The binder covers a surface of the bacterial Immunity protein 22 where helix and loops combine hydrophobic side chains with several aspartates and an arginine. It is a 63-residue minibinder that meets this surface mainly through its first and third helices and its N-terminal loop.

Target sequence: MEQEGFVSVWAGVFETDQALKEYFDDIAGRDISPFSLDFFDGCDIYPFDIDFSERSVHEFTTDPEVLVCHYSEGTAIGPELKKLFPQGLEQPCNTAILVYNYRYDPEESGFNPNAPVTFLGAVPCDLD

Starting binder sequence: SLSPEMFEFVKRVLKVLKDIDLRGMSLEQRFNVVEANAGGSPFTDDQAEVAAEIIKIDAARAQ

The two are predicted to dock like this:
Amino acid sequence: MEQEGFVSVWAGVFETDQALKEYFDDIAGRDISPFSLDFFDGCDIYPFDIDFSERSVHEFTTDPEVLVCHYSEGTAIGPELKKLFPQGLEQPCNTAILVYNYRYDPEESGFNPNAPVTFLGAVPCDLD
Amino acid sequence: SLSPEMFEFVKRVLKVLKDIDLRGMSLEQRFNVVEANAGGSPFTDDQAEVAAEIIKIDAARAQ
């Protein structure tokens, strides 16, 4: 659900910047994307505003702090993700997707398990 | 932005795709199954356009 002071984070692997771009391409002009379809799976609430998201393709890493270090709030987010993954990610990822001001709850709604990204967690992130 | 009505429609389409085994079907056959199970009525033009793209994405991932 939308919640100020949180960021929801997914991680995955994209071969190219274009592949990541296509994951967010508009479907039929309706402001929905393949990511939002995976986000909707099992969700009972109105979808979030994608304008508050950040994503890019970077180096492969299992370190949550490296995963997000290039992002606007990476210094704040990295340590919080490290608390969730103190042994690192289960597999190397080159991409993170950050949805600001949203606290995604996988128990309330399931993220599509066939998606190219995996939900890591919702962590504190104050944008003020 | 996505209207509440279209959001509910998309959820119904996704539920059909999750619940029904569509392997081996063409995109046209998949669309007909989805329309029969998600709509209750024939899809509007807007609904059909959105559903067709969702079905295409789902079929590509089933590889």

At the start, binder Leu2, Phe7 and Leu14 rest against target Ile32, Leu37, Phe40 and Ile45, while the third helix lies against target Ile27 and Leu37 and forms salt bridges with Arg30 and Asp38. All structures and outcomes here are computed, and none has been confirmed by experiment. Each variant is built on the running best, initially the starting design, and compared with it.

## Variant 1

Swapping binder Arg61 to Met, in the third helix, is expected to reduce affinity sharply. The arginine forms a salt bridge with target Asp38, which neutral methionine cannot replace. The variant cannot be placed reliably on the target, so the missing charge pair is only a likely cause.

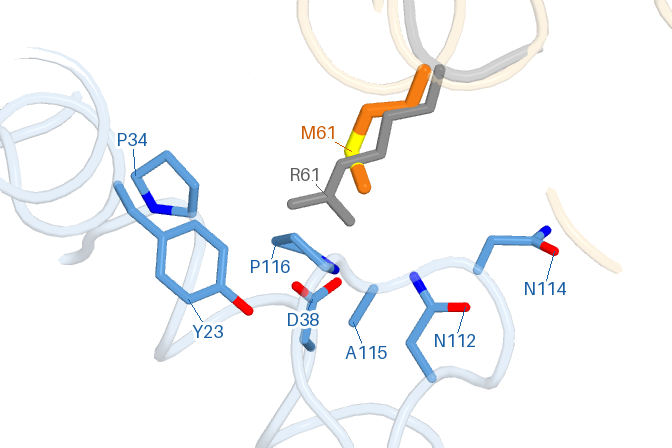
Arg61 to Met, overlaid on the earlier pose near target Pro34 and Asp38, with the old side chain gray, the new one orange and target residues blue. The close-ups each come from a single predicted structure, whose polar contacts are dashed; the text counts only contacts that most of the models share.

## Variant 2

Changing binder Leu2 to Pro, in the N-terminal loop, leaves predicted affinity about the same. Proline keeps the leucine's contact with target Ile32 and adds Pro47, with no evident benefit. The starting design remains the running best.

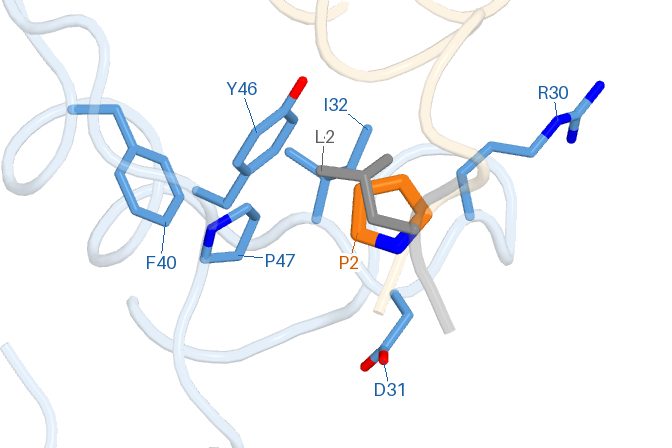
Leu2 to Pro beside target Ile32, Tyr46 and Pro47.

## Variant 3

Two swaps in the binder's first helix, Glu8 to Gln and Val10 to Ile, give a predicted gain. Gln8 grazes target Asp44, whereas the glutamate has no stable partner, and removing its charge may ease repulsion. The larger Ile10 brushes target Phe40 as well as Ile32 and Leu37. Binder Phe7 also gains contact with target Asp44, while binder Ser1 loses its backbone hydrogen bond to target Asp31. Neither swap can be credited alone, and both are carried forward.

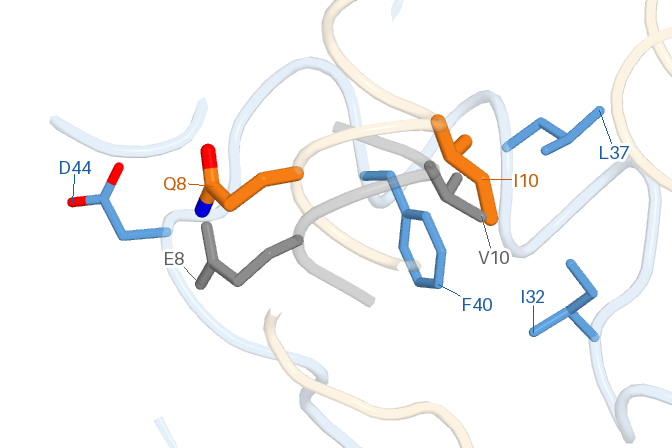
Val10 to Ile and Glu8 to Gln with target Ile32, Leu37, Phe40 and Asp44.

## Variant 4

Phe7 to His, Ile10 to Met and Lys11 to Arg, all in the binder's first helix, bring a large predicted loss. In the running best, Phe7 nestles against target Phe40 and Cys43 through Tyr46, Ile10 makes only light contact, and Lys11 bonds to target Asp44 and the Cys43 backbone. Polar histidine may suit this largely hydrophobic patch poorly, but with no dependable model of the complex the cause is unresolved.

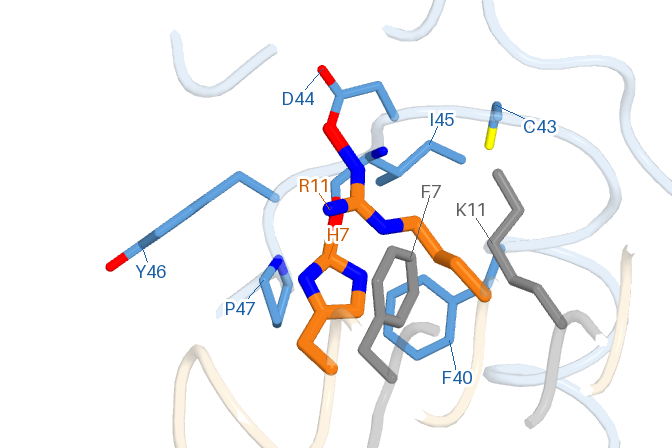
Phe7 to His and Lys11 to Arg near target Phe40, Cys43, Asp44 and Tyr46.

## Variant 5

Shortening binder Glu53 to Asp, in the third helix, is expected to reduce affinity. Aspartate stays against target Ile27 and adds a hydrogen bond to the Ala28 backbone, while binder Phe7 loses contact with target Asp44. The local contacts do not explain the loss.

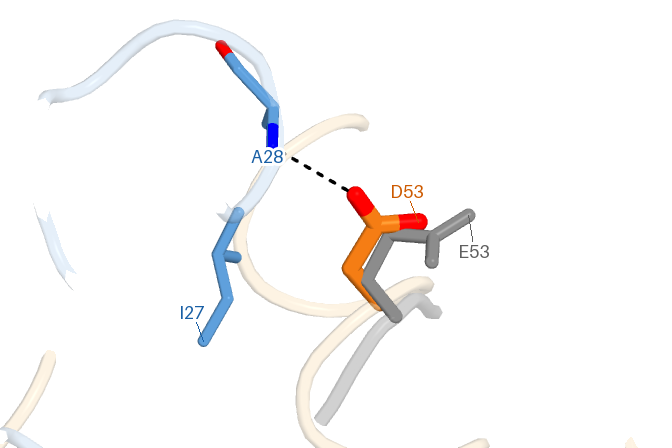
Glu53 to Asp beside target Ile27 and Ala28.

## Variant 6

Combining Ser41 to Glu, in a binder loop, with Arg61 to Leu produces a large predicted loss. Ser41 has no lasting contact with the target, whereas Arg61 pairs with target Asp38. The variant's placement is uncertain, but the resemblance to Variant 1 points to the missing salt bridge.

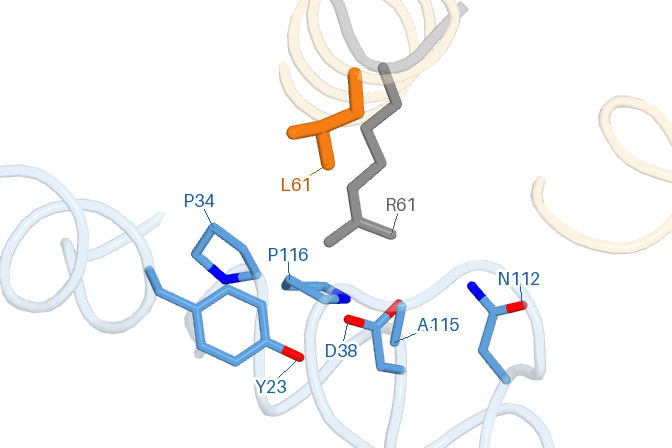
Arg61 to Leu, overlaid on the earlier pose near target Tyr23, Pro34 and Asp38.

## Variant 7

Binder swaps Phe7 to Val and Lys11 to Ile are together expected to reduce affinity. Of the broad target patch under the phenyl ring, valine reaches only Ile45. Ile11 touches target Asp44 but gives up the lysine's salt bridge to it and hydrogen bond to the Cys43 backbone. Either the thinner packing or the lost polar bonds could be responsible.

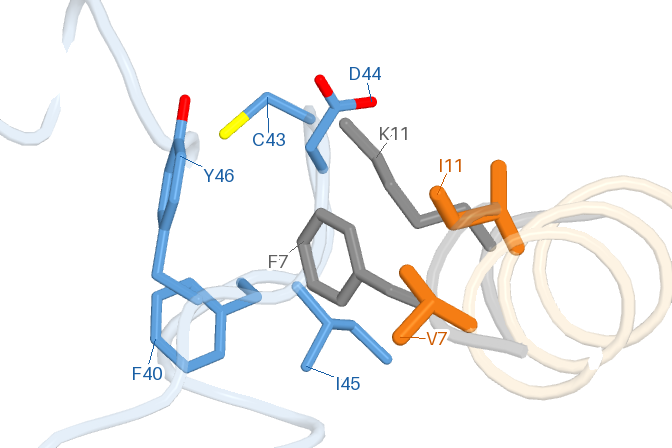
Phe7 to Val and Lys11 to Ile with target Phe40, Cys43, Asp44 and Ile45.

## Variant 8

Asp46 to Gln, Glu53 to Leu and Ile54 to Trp, along the binder's third helix, yield a steep predicted loss. The original residues engage target Arg30, Ile27 and Leu37, respectively, and no trustworthy arrangement emerges for their replacements. Glutamine cannot form the salt bridge to Arg30 and tryptophan may crowd Leu37, though any of the three swaps could contribute.

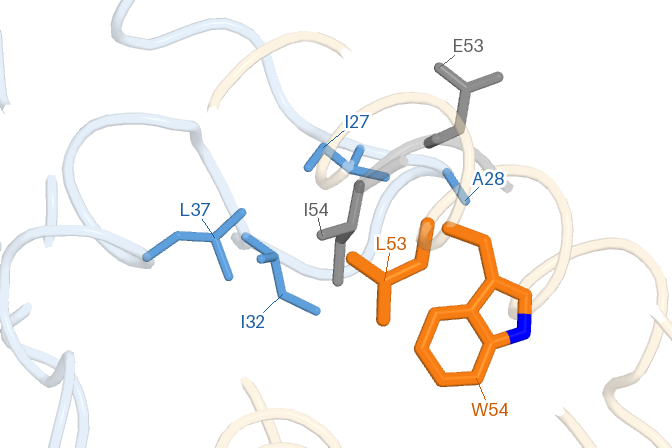
Glu53 to Leu and Ile54 to Trp near target Ile27, Ala28, Ile32 and Leu37.

## Variant 9

Changing binder Ile57 to Tyr, also in the third helix, leads to a predicted loss. The side chain leaves target Ile27 for Pro34 and Leu37 and hydrogen bonds to Asp38. Contacts shift elsewhere too, with target Ala28 passing from binder Glu49 to Glu53 and binder Phe7 parting from target Asp44. Accommodating the ring may cost more than its new contacts return.

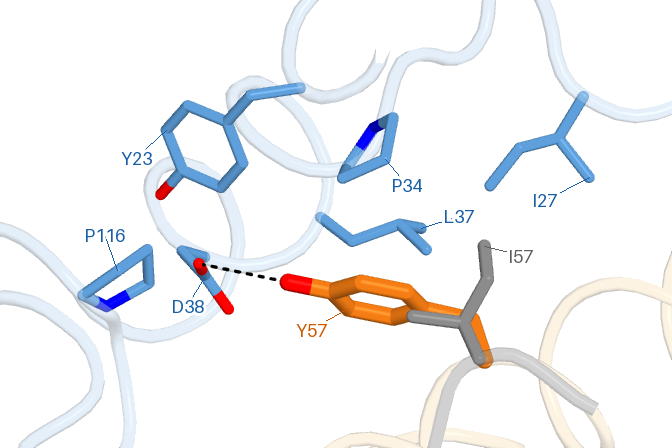
Ile57 to Tyr among target Ile27, Pro34, Leu37 and Asp38.

## Variant 10

Together, binder Leu2 to Phe and Glu53 to Met are expected to reduce affinity greatly. In the running best, Leu2 lies against target Ile32 and Phe40, and Glu53 against target Ile27. The new complex is too uncertain to show which replacement is poorly tolerated.

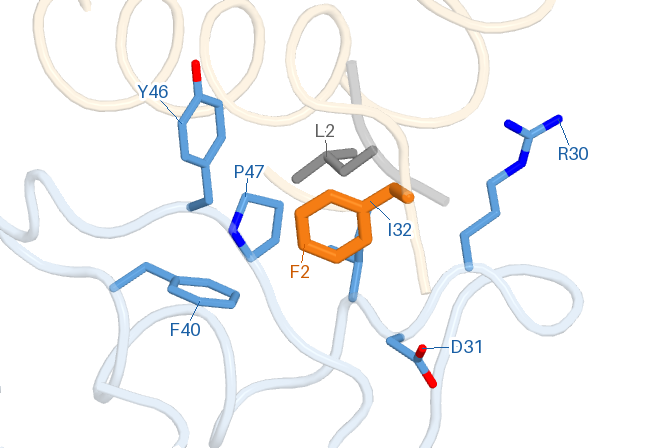
Leu2 to Phe near target Ile32, Phe40 and Tyr46.

## Variant 11

Enlarging binder Phe7 to Trp is expected to enhance affinity. Like phenylalanine, tryptophan sits against target Phe40 and Tyr46, but it reaches Ile32 in place of Cys43, Asp44 and Ile45. Binder Leu2 meanwhile loses contact with target Phe40. The larger ring plausibly fills this hydrophobic patch better, and Trp7 joins the running best.

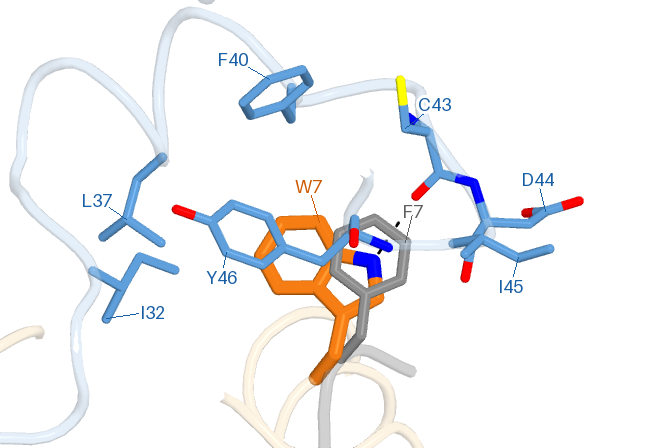
Phe7 to Trp among target Ile32, Leu37, Phe40 and Tyr46.

## Variant 12

Binder Leu2 to Pro, now alongside Trp7, gives a predicted gain and is kept. Proline touches the same target residues as leucine, Ile32 and Tyr46, so the differences lie nearby. Binder Ser1 gains contact with target Tyr46 and a backbone hydrogen bond to target Asp49, and Trp7 reaches target Leu37. Proline restricts the backbone and may settle the terminus, but the neutral result in Variant 2 suggests that this helps only with suitable neighbours.

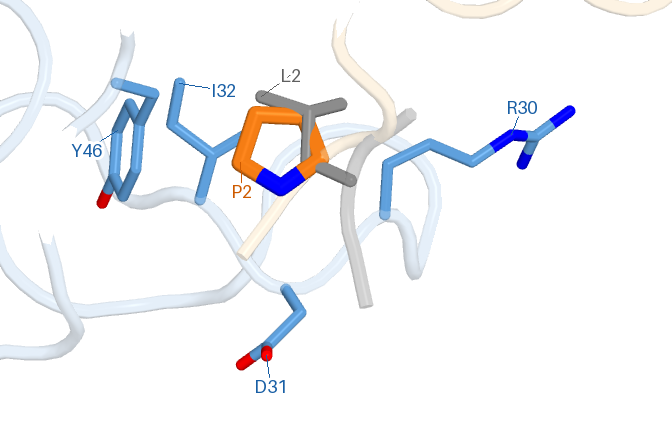
Leu2 to Pro beside target Asp31, Ile32 and Tyr46.

## Variant 13

With Gln29 to Glu, in the binder's second helix, predicted affinity is essentially unchanged. Neither side chain makes a persistent contact with the target, so the added charge probably lies too far away to matter. The swap is not kept.

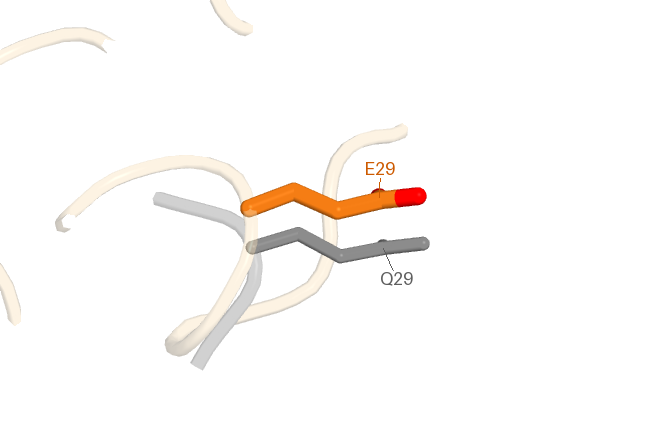
Gln29 to Glu, with no target residue near enough to be drawn.

## Variant 14

Binder swaps Ser3 to Ala, Asp19 to Asn and Glu53 to Pro are jointly expected to enhance affinity. Position 3, in the N-terminal loop, and position 19, in the first helix, have no stable target partner before or after. Pro53 keeps the contact with target Ile27 but lacks the packing and backbone hydrogen bond that Glu53 by now makes with Ala28. Binder Trp7 and Ile57 also lose touch with target Ile32 and Ile27, respectively. These contacts do not account for the gain, and all three swaps are carried forward.

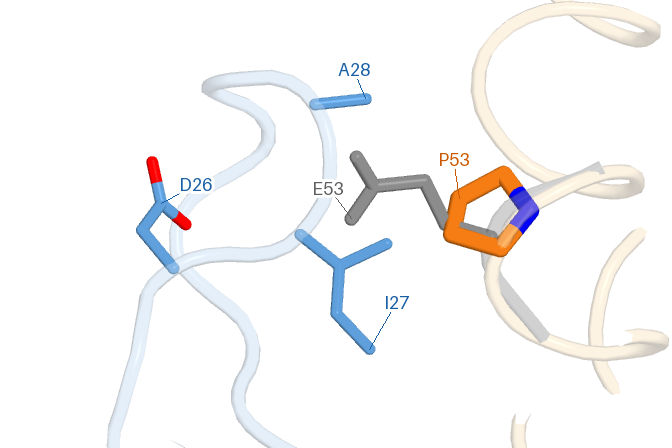
Glu53 to Pro beside target Asp26, Ile27 and Ala28.

## Variant 15

Pairing binder Ser1 to Asn with Trp7 to Phe results in a large predicted loss. Asn1 retains contacts with target Asp31 and Tyr46 and adds Phe48, but replaces the serine's hydrogen bonding to Asp49 with a bond to that residue's backbone. Phe7 gains target Pro47 but lacks the tryptophan's contact with Leu37 and its hydrogen bond to the Cys43 backbone, for which a phenyl ring has no donor. Variant 11 suggests that losing tryptophan contributes, although Asn1 may too.

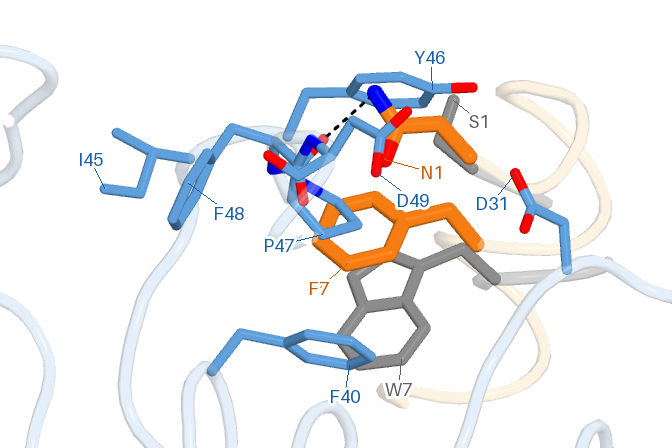
Trp7 to Phe and Ser1 to Asn with target Asp31, Phe40, Tyr46 and Asp49.

## Variant 16

Swapping binder Pro53 to Leu is expected to reduce affinity substantially. Leucine keeps target Ile27 and adds Ala28, and binder Asp46 gains packing against target Arg30, so the contacts offer no clear reason. Proline's compact shape or its effect on the helix backbone may be what suits this position.

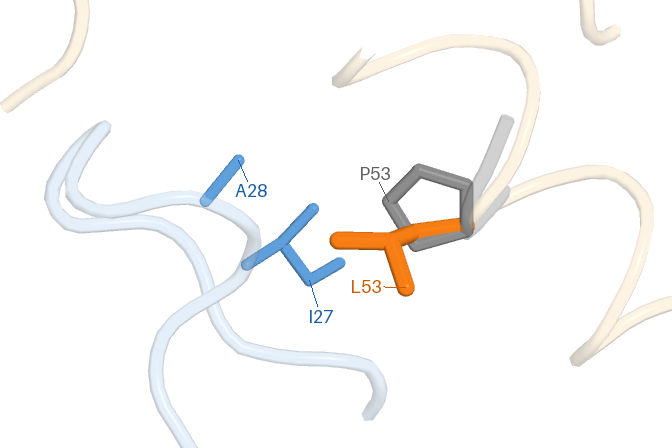
Pro53 to Leu beside target Ile27 and Ala28.

## Variant 17

Lengthening binder Asp46 to Glu causes a large predicted loss. The charge is the same, yet the salt bridge with target Arg30 dwindles to a glancing contact. Binder Ser1 also loses a hydrogen bond to target Asp49, and Trp7 loses its hold on target Leu37 and the Cys43 backbone. One extra methylene appears to misplace the carboxylate and disturb the wider fit.

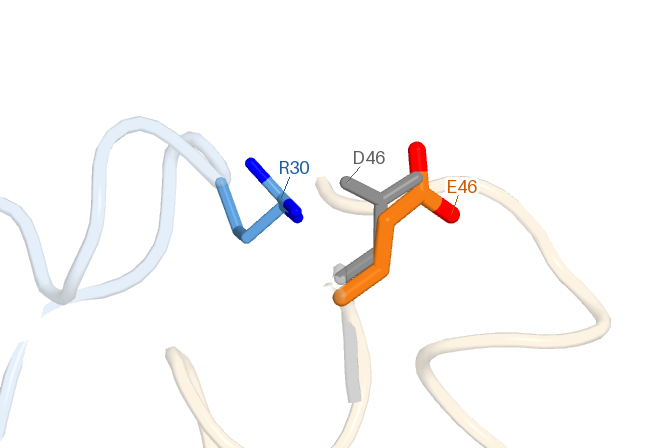
Asp46 to Glu beside target Arg30.

## The final design and the target's preferences

The overall best is Variant 14, with a large predicted gain over the start and a confidently modelled interface. It carries Leu2 to Pro, Ser3 to Ala, Phe7 to Trp, Glu8 to Gln, Val10 to Ile, Asp19 to Asn and Glu53 to Pro.

Final binder sequence: SPAPEMWQFIKRVLKVLKNIDLRGMSLEQRFNVVEANAGGSPFTDDQAEVAAPIIKIDAARAQ

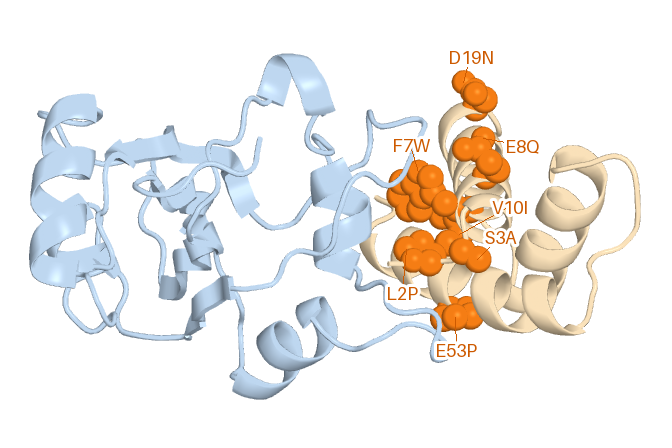
The final complex, with the target pale blue, the binder pale orange and side chains that differ from the start as orange spheres.

The predictions favor a large aromatic residue at binder position 7, preferably tryptophan, which covers target Leu37, Phe40, Ile45 and Tyr46 and hydrogen bonds to the Cys43 backbone. With it in place, they favor Ser1 and Pro2 against target Asp31, Ile32, Tyr46 and Asp49. Binder Gln8, Lys11 and Lys18 supply polar bonds to the target loop from Asp41 to Asp44, though none is tested alone.

On the third helix, the favored pattern is a short acid at position 46 for target Arg30, proline at 53 against target Ile27, and arginine at 61 for target Asp38. Binder Glu49 and Val50 also meet target Arg30, while aliphatic Ile54 and Ile57 cover target Leu37 and Pro34.

The predictions argue against neutralizing position 61, lengthening 46, placing leucine or aspartate at 53 or tyrosine at 57, and shrinking the ring at 7. Added contacts alone are a poor guide, since several variants gain them and are still expected to reduce affinity.